The target is an IclR family transcriptional regulator from Streptomyces griseoruber, possibly just one domain of it: MTQDDLRERARPVLEELGRRTDENIHLSVPDGESLVLIDKVPSTRPVQTVAQVGERVPMILTASGWAYLSRLPVSERTPRIPPVVDLATGARLTRKEVLAELEAVAGRGFAVNPGRWRPDVSAVGSAISDRQGQPVAALSISLPSYRLTGDLHEPYGQLVMEATERISAELARR

The starting design is a 71-residue minibinder: MRRSLPELFDEMIRIMREARAAGVSNYEADPDIDLSDPAEREDLYDSFFAAARPIIGPERADELLREMRAS

Backbone model:
């Protein structure tokens, strides 16, 4: 499967998610310790968070990254996490704490990033799997932090999970 | 003397761009925003306050927003 095939198959789902949330929708793929943005549906809102196709973002600080990592076997997660993770908020997480959070993400199916990388940017994300159940991409709803209130975590989580399940099913059909 | 709405909007956008260039903001505003829509207007004001406060201070940011709302 190529990135172009993934982008093409995912695009209608991204557009639907964009219509339902009116926030930026990002499709990303893993590359080393980063995710690379390969497609974006911008919101119609007057203010948007900046992001460009081709941009690289850190896996260990983003909702898409944590969603992706949570679908890996635990043995593959540990080496990707530094002993200490410094958050943009000034807080610090140990590797053990990040692993515990990734287990919670795996259990509920989505990750919430409340400004860990860029304090003013928040996101809710979920992973896309191939036919073999391996994570191959991630999808996120990306928005200014002041718009992500706590009551939106669950509704946006359910929307992004529905979207990634649809894309994963599309990928499995062939 | 009261500044026009276009003048105030241009100043707001300039400050947001300064905050972006200084690395304290990750926002970009659409220069064609429909300021007649109350929801879009208030969203812009929230984003401006968040982006501009570290650059010009909360008092200056509030002053600009009061002028915008009076227009």
């Amino acid at each position: 499967m190529t990135q172009d095939d993934l982008r093409e198959r995912a695009r209608p789902v991204l557009e639907e998610l964009g219509r339902r949330t009116d926030e930026n929708i990002h499709l990303s793929v893993p590359d080393g310790e980063s995710l690379v943005l390969i497609d974006k549906v911008p919101s119609t809102r007057p203010v948007q968070t900046v992001a460009q196709v081709g941009e690289r973002v850190p896996m260990i600080l983003t909702a898409s990254g944590w969603a992706y990592l949570s679908r890996l076997p635990v043995s593959e997660r540990t080496p990707r996490i530094p002993p200490v993770v410094d958050l943009a908020t000034g807080a610090r997480l140990t590797r053990k704490e990040v692993l515990a959070e990734l287990e919670a993400v795996a259990g509920r199916g989505f990750a919430v990033n409340p400004g860990r990388w860029r304090p003013d940017v928040s996101a809710v994300g979920s992973a896309i799997s191939d036919r073999q159940g391996q994570p191959v991409a991630a999808l996120s709803i990306s928005l200014p932090s002041y718009r992500l209130t706590g009551d939106l975590h669950e509704p946006y989580g359910q929307l992004v999970m529905e979207a990634t399940e649809r894309i994963s099913a599309e990928l499995a059909r062939r | 003397m009261r500044r026009s709405l276009p003048e105030l909007f241009d100043e707001m956008i300039r400050i947001m761009r300064e905050a972006r260039a200084a690395g304290v903001s990750n926002y970009e505003a659409d220069p064609d925003i429909d300021l007649s829509d109350p929801a879009e207007r208030e969203d812009l004001y929230d984003s401006f306050f968040a982006a501009a406060r570290p650059i010009i201070g909360p008092e200056r940011a509030d002053e600009l927003l009061r002028e915008m709302r009076a227009s």

The site centers on the target's V47–V50 strand and the T44–P46 loop leading into it. Nearby lie its R118, D120, V121 and P144, and a helix carrying Y146 and R147. The binder pairs a short strand with the target's and sets its second helix against Y146. All structures and outcomes here are computed, and none has been tested experimentally. Each step swaps binder residues in the baseline, the best design so far.

We begin with V24->I/E40->Q/D43->P/S47->M. Binder V24 grazes target D120, E40 rests on target P46, and S47 lies against target V47 and Y146. D43 hydrogen-bonds to target Y146 and forms a salt bridge with R147. This binder is predicted to be much weaker than the baseline, with no reliable placement. Proline removes the charge at 43 and may distort the helix, though any of the swaps could contribute.

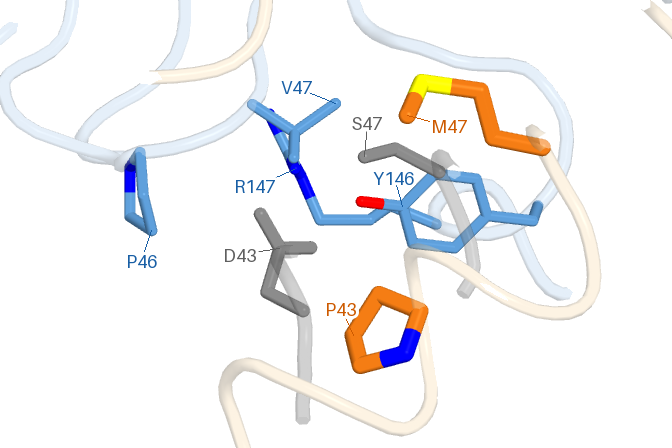
S47->M and D43->P near target P46, V47, Y146 and R147, with old side chains gray, new ones orange and target residues blue. Each close-up shows one of several predicted models, with close polar atoms joined by dashes; some don't hold up in repeat predictions, and the text doesn't count them.

Next is E28->R. This strand residue pairs its backbone with target Q48 and touches V50. Following the swap, the complex shows severely impaired predicted binding and no dependable pose. Arginine can make the same backbone bond, so the contacts leave this unexplained.

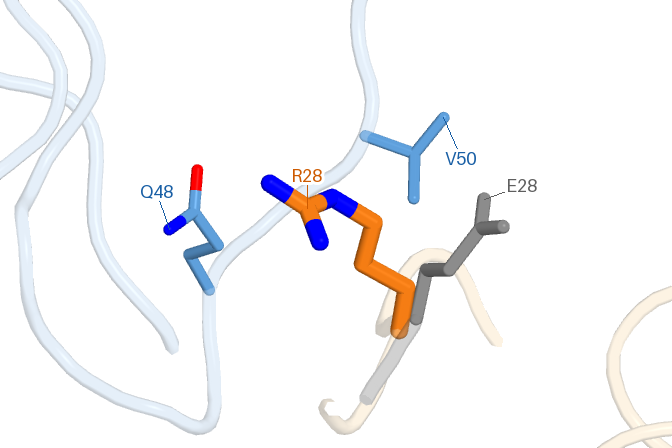
E28->R beside target Q48 and V50.

Y27->R/E28->D alters neighboring strand positions. Y27 nestles among target V47, T49, D120, P144 and Y146 and hydrogen-bonds to the D120 backbone, while E28 pairs with target Q48. It would seem that predicted affinity ends up far lower, and the docking is uncertain. A charge may suit this largely nonpolar pocket poorly, but the swaps are not separated.

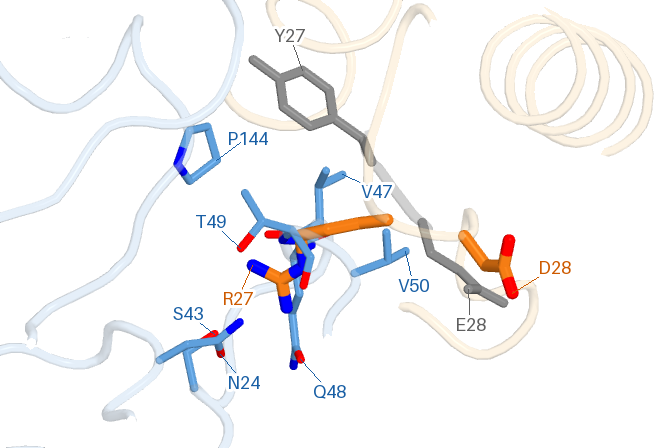
Y27->R/E28->D laid onto the earlier pose, near target V47, Q48, T49, V50 and P144.

D46->N changes a second-helix residue lying against target Y146. In the modelled complex this enhances affinity, and it enters the baseline. Asparagine keeps the contact, and binder D43 now touches target V47. A neutral amide may be easier than a carboxylate to shield against an aromatic ring.

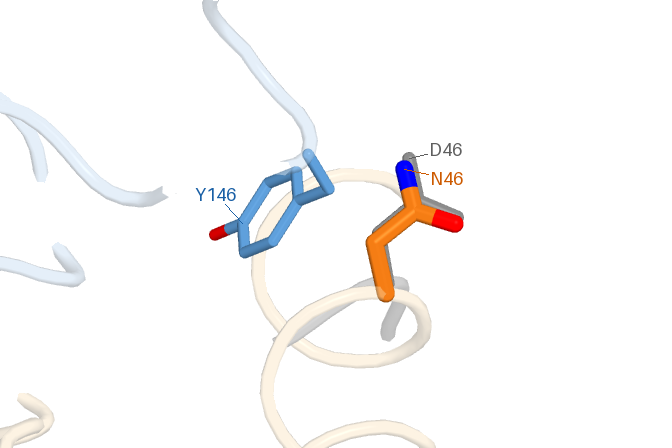
D46->N beside target Y146.

A29->P replaces a strand residue that only brushes target P46 and V47. There is reason to expect much weaker binding, and no credible pose emerges. Proline lacks a backbone NH and restricts backbone angles, so it probably disturbs the pairing on either side.

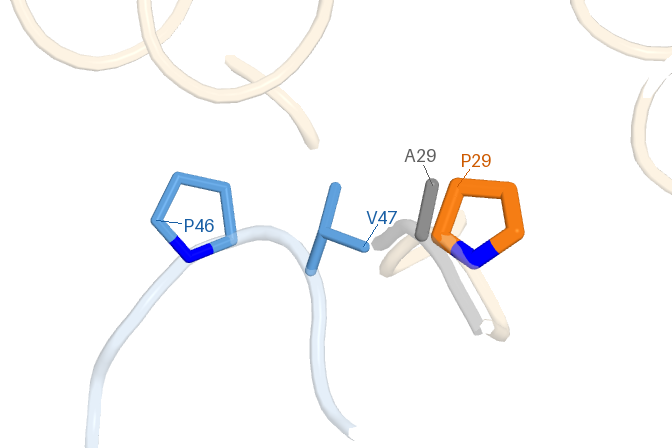
A29->P near target P46 and V47.

Y27->V/I33->Q changes the pocket tyrosine and a loop residue resting on target P46. Predicted binding deteriorates against the baseline. Q33 still meets P46, but V27 retains only target P144, and a new hydrogen bond from binder S25 to target D120 does not compensate. Valine may be too short, although Q33 could share responsibility.

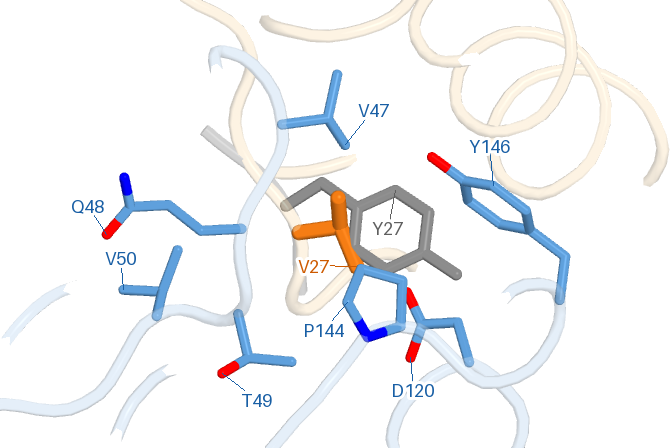
Y27->V among target V47, T49, D120, P144 and Y146.

Y27->L changes that same pocket residue alone. The resulting binder is predicted to be comparable to the baseline, which keeps tyrosine. Leucine gives up target Y146 and the hydrogen bond but still touches V47, T49, D120 and P144. Nonpolar filling therefore seems to matter more than the hydroxyl.

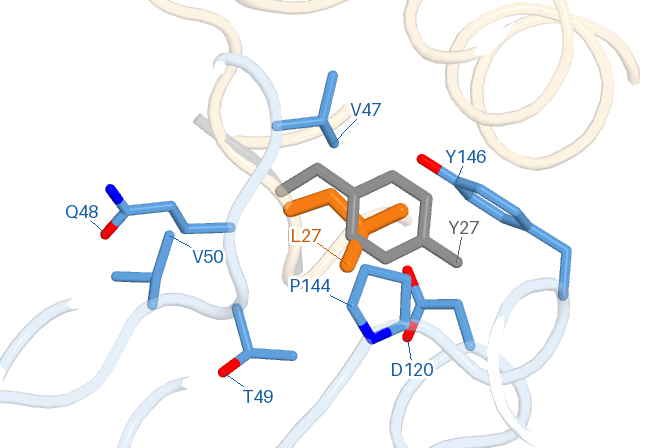
Y27->L among target V47, T49, D120, P144 and Y146.

R20->L concerns a first-helix residue leaning on target V50. Following the swap, the complex shows improved predicted binding, and L20 is carried forward. The partner is unchanged, but leucine presumably covers a valine without the cost of holding a charge beside it.

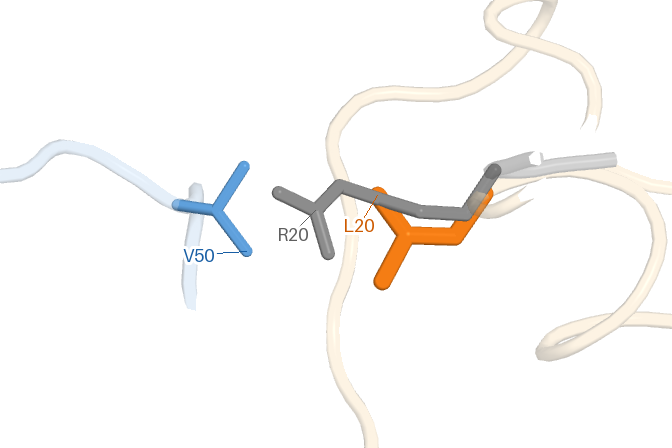
R20->L beside target V50.

N26->S shortens the loop residue just before the binder's strand. N26 pairs its backbone with target V50, hydrogen-bonds to R118 and D120, and fits against both of these and V121. The swap would seem to lower predicted affinity, so asparagine stays. Serine keeps bonds to V50 and D120 but loses R118 and the snug packing, probably for lack of reach.

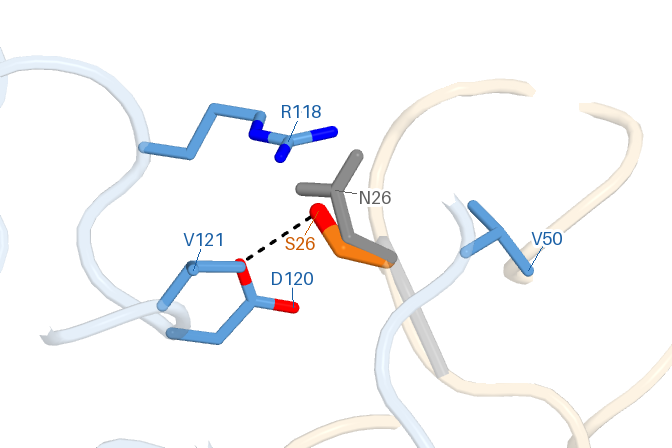
N26->S near target V50, R118, D120 and V121.

Y27->R/E28->P replaces the pocket tyrosine and the backbone partner of target Q48. In the modelled complex this sharply reduces affinity, leaving no trustworthy pose. Proline cannot donate a strand hydrogen bond, which may compound the trouble of burying arginine.

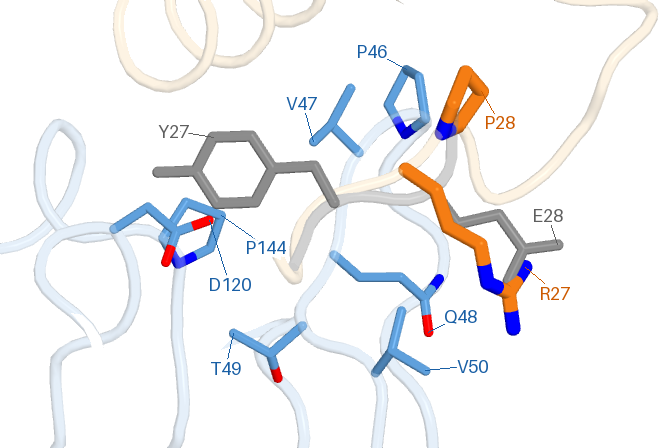
Y27->R/E28->P near target V47, Q48, T49, V50, D120 and P144.

Y27->R/E40->P combines that pocket swap with a change to the helix residue touching target P46. We should expect far weaker binding, again without a settled pose. Arginine at 27 is common to several such losses, which casts suspicion on it, but it never appears alone.

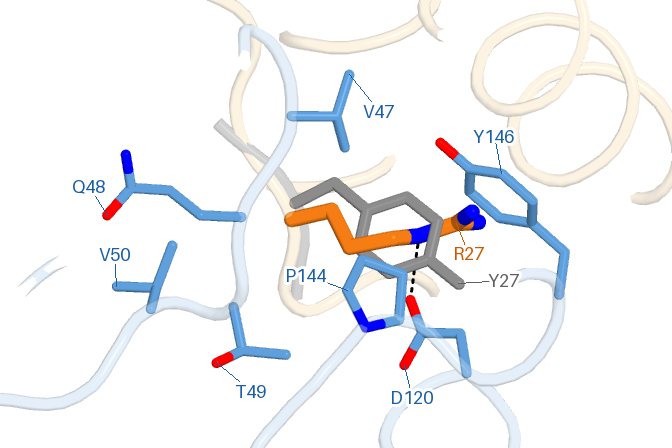
Y27->R among target V47, T49, D120, P144 and Y146.

D30->N/I33->V edits loop residues that both rest on target P46, with D30 also bonding to it backbone to backbone. Computed binding improves, and both swaps join the baseline. Those contacts persist, and N30 adds a hydrogen bond to the target's T44 backbone. Binder D43 gains a salt bridge to target R45 but loses its backbone bond to Y146, and E40 leaves target P46. The amide's ability to donate a hydrogen bond may help, though neither swap is isolated.

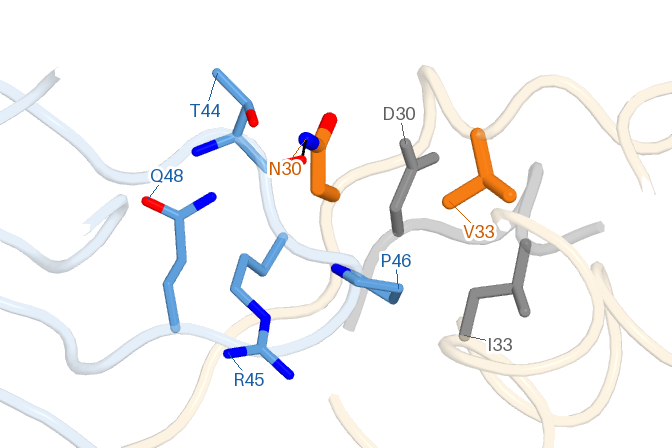
D30->N/I33->V near target T44, R45, P46 and Q48.

S47->G removes a second-helix side chain that touches target V47. The glycine binder is predicted to be stronger and becomes the baseline. Its backbone hydrogen-bonds to target Y146. Binder D43 trades target R45 for bonds to Y146 and the V47 backbone, and E40 returns to target P46. Glycine usually destabilizes helices, but here the freed space may let the helix seat better.

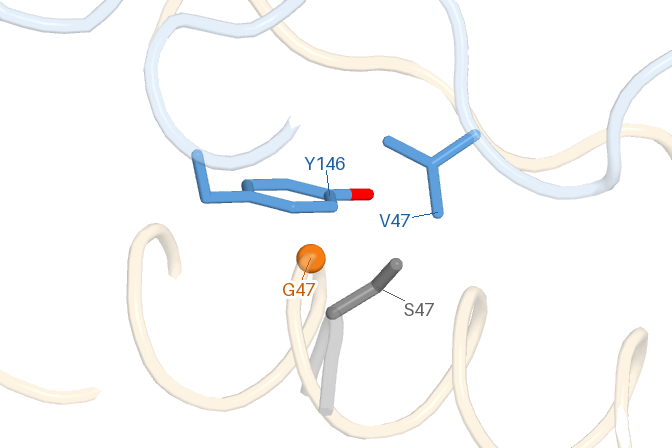
S47->G near target V47 and Y146, with the old binder laid onto the new pose.

E28->D shortens the residue that pairs with target Q48 and touches V50. Following the swap, predicted binding is essentially unchanged, and glutamate stays. Aspartate keeps the backbone bond and loses V50, suggesting that this side-chain contact contributes little.

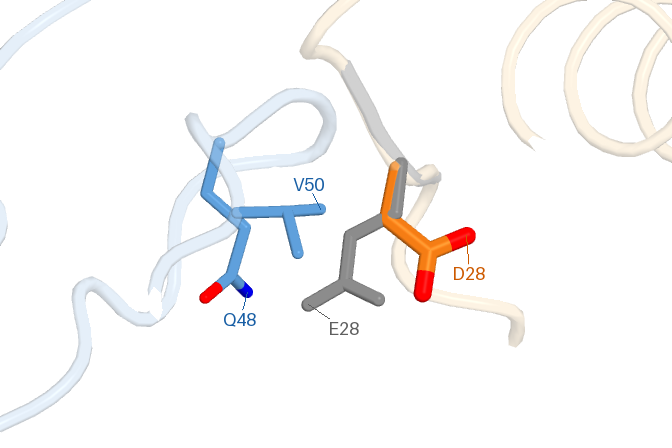
E28->D beside target Q48 and V50.

L8->V/E28->R/A50->T/M68->F revisits that position along with binder helix residues that have no steady contact with the target. Together they would seem to raise predicted affinity, and all are kept. R28 retains the pairing and target V50 while adding a hydrogen bond to Q48. Binder T50 skims target D120 and Y146, while V8 and F68 remain outside the interface. E28->R alone fared very badly earlier, so its effect apparently depends on the surrounding sequence, and no single swap earns the credit.

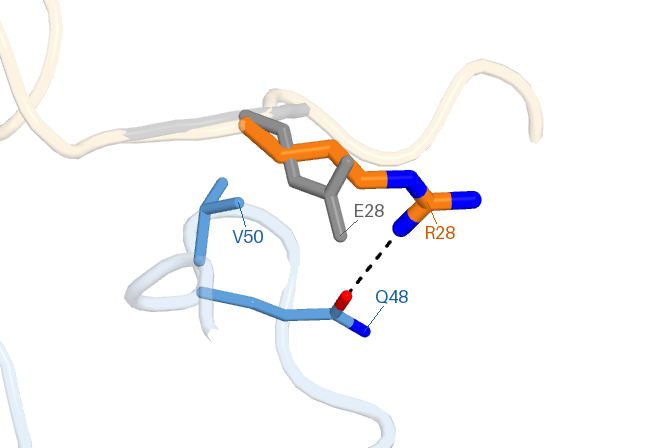
E28->R beside target Q48 and V50.

In L20->H/S25->N/E40->K/G47->A, binder L20 covers target V50 and E40 meets target P46. S25 just grazes target D120, as G47 does target V47 and Y146. Modelling makes this a strongly affinity-reducing change, with no clear binding mode. Histidine may cover valine poorly, lysine reverses a charge, and alanine may crowd the helix contact, but we cannot tell which matters.

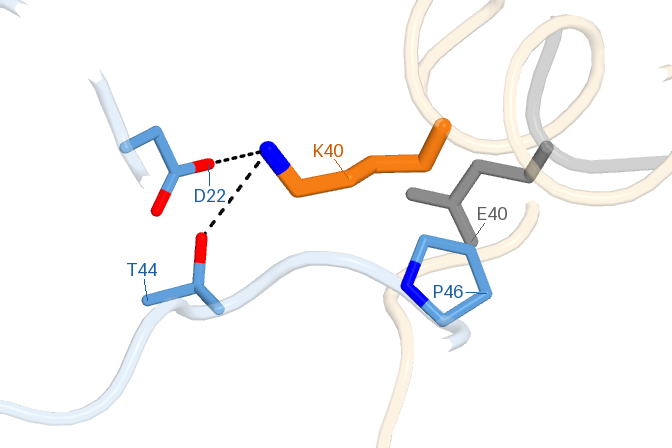
E40->K near target D22, T44 and P46.

L20->F/Y27->Q changes the cover on target V50 and the pocket tyrosine. Binding is expected to be far weaker. Yet F20 still touches V50, and Q27 keeps the pocket contacts except target Y146 while hydrogen-bonding to T49 and D120. Extra hydrogen bonds need not repay the cost of burying a polar group, though phenylalanine's bulk could also be responsible.

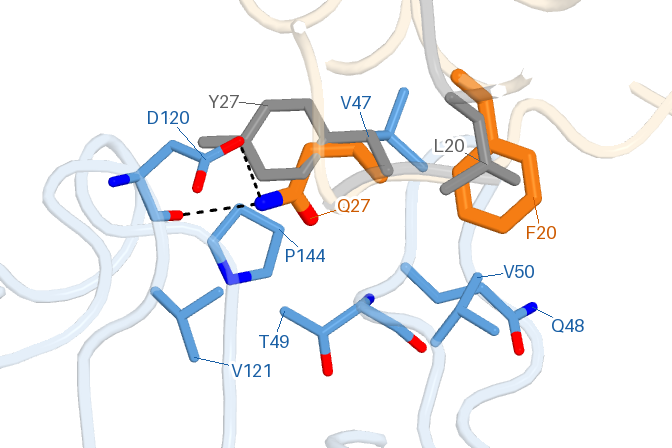
L20->F/Y27->Q near target V47, T49, V50, D120 and P144.

S25->Y/R28->Y/A29->M/D43->L replaces light contacts with target D120 and P46 at 25 and 29, and the partner of target Q48 at 28. It also removes D43, which bonds to target V47, Y146 and R147. Predicted binding deteriorates drastically, and the binder cannot be placed with confidence. Leucine cannot reproduce the aspartate's polar network, but added bulk elsewhere may also interfere.

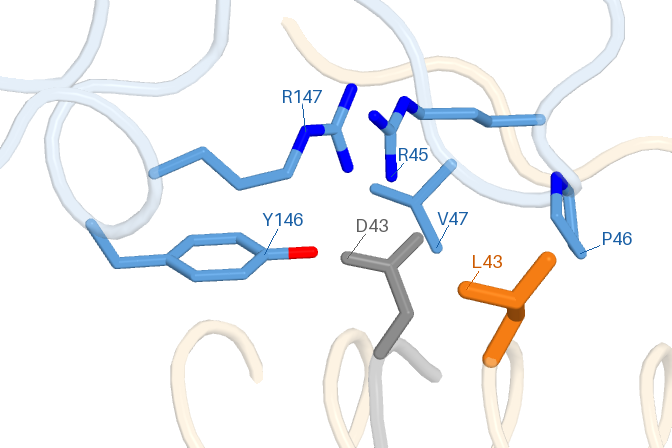
D43->L near target R45, P46, V47, Y146 and R147.

The best design carries L8->V/R20->L/E28->R/D30->N/I33->V/D46->N/S47->G/A50->T/M68->F. It has a confidently modelled interface and is predicted to bind far better than the start: MRRSLPEVFDEMIRIMREALAAGVSNYRANPDVDLSDPAEREDLYNGFFTAARPIIGPERADELLREFRAS

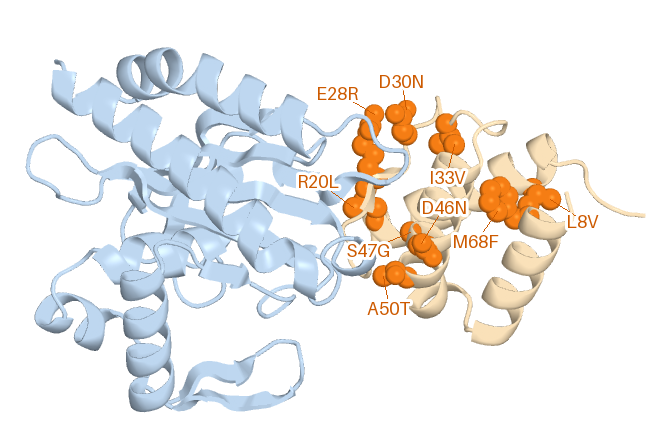
The whole final complex, with the target pale blue, the binder pale orange and side chains that differ from the start as orange spheres.

The predictions favor a binder whose backbone at 26, 28 and 30 pairs with target V50, Q48 and P46. Position 26 prefers asparagine to serine for reaching target R118 and D120, and 27 wants a sizeable hydrophobic side chain, tyrosine or leucine, between target V47 and P144. The side chain at 28 is more negotiable, depending on context. Leucine at 20 suits target V50, and N30 with V33 suits target P46.

In the second helix, the predictions favor neutral asparagine at 46 against target Y146, and glycine at 47. Aspartate at 43 links target V47, Y146 and R147 and seems worth keeping, although it is never swapped alone. The predictions discourage proline in the binder's strand and, less certainly because other swaps accompany them, short, polar or charged residues at 27 and proline in the second helix.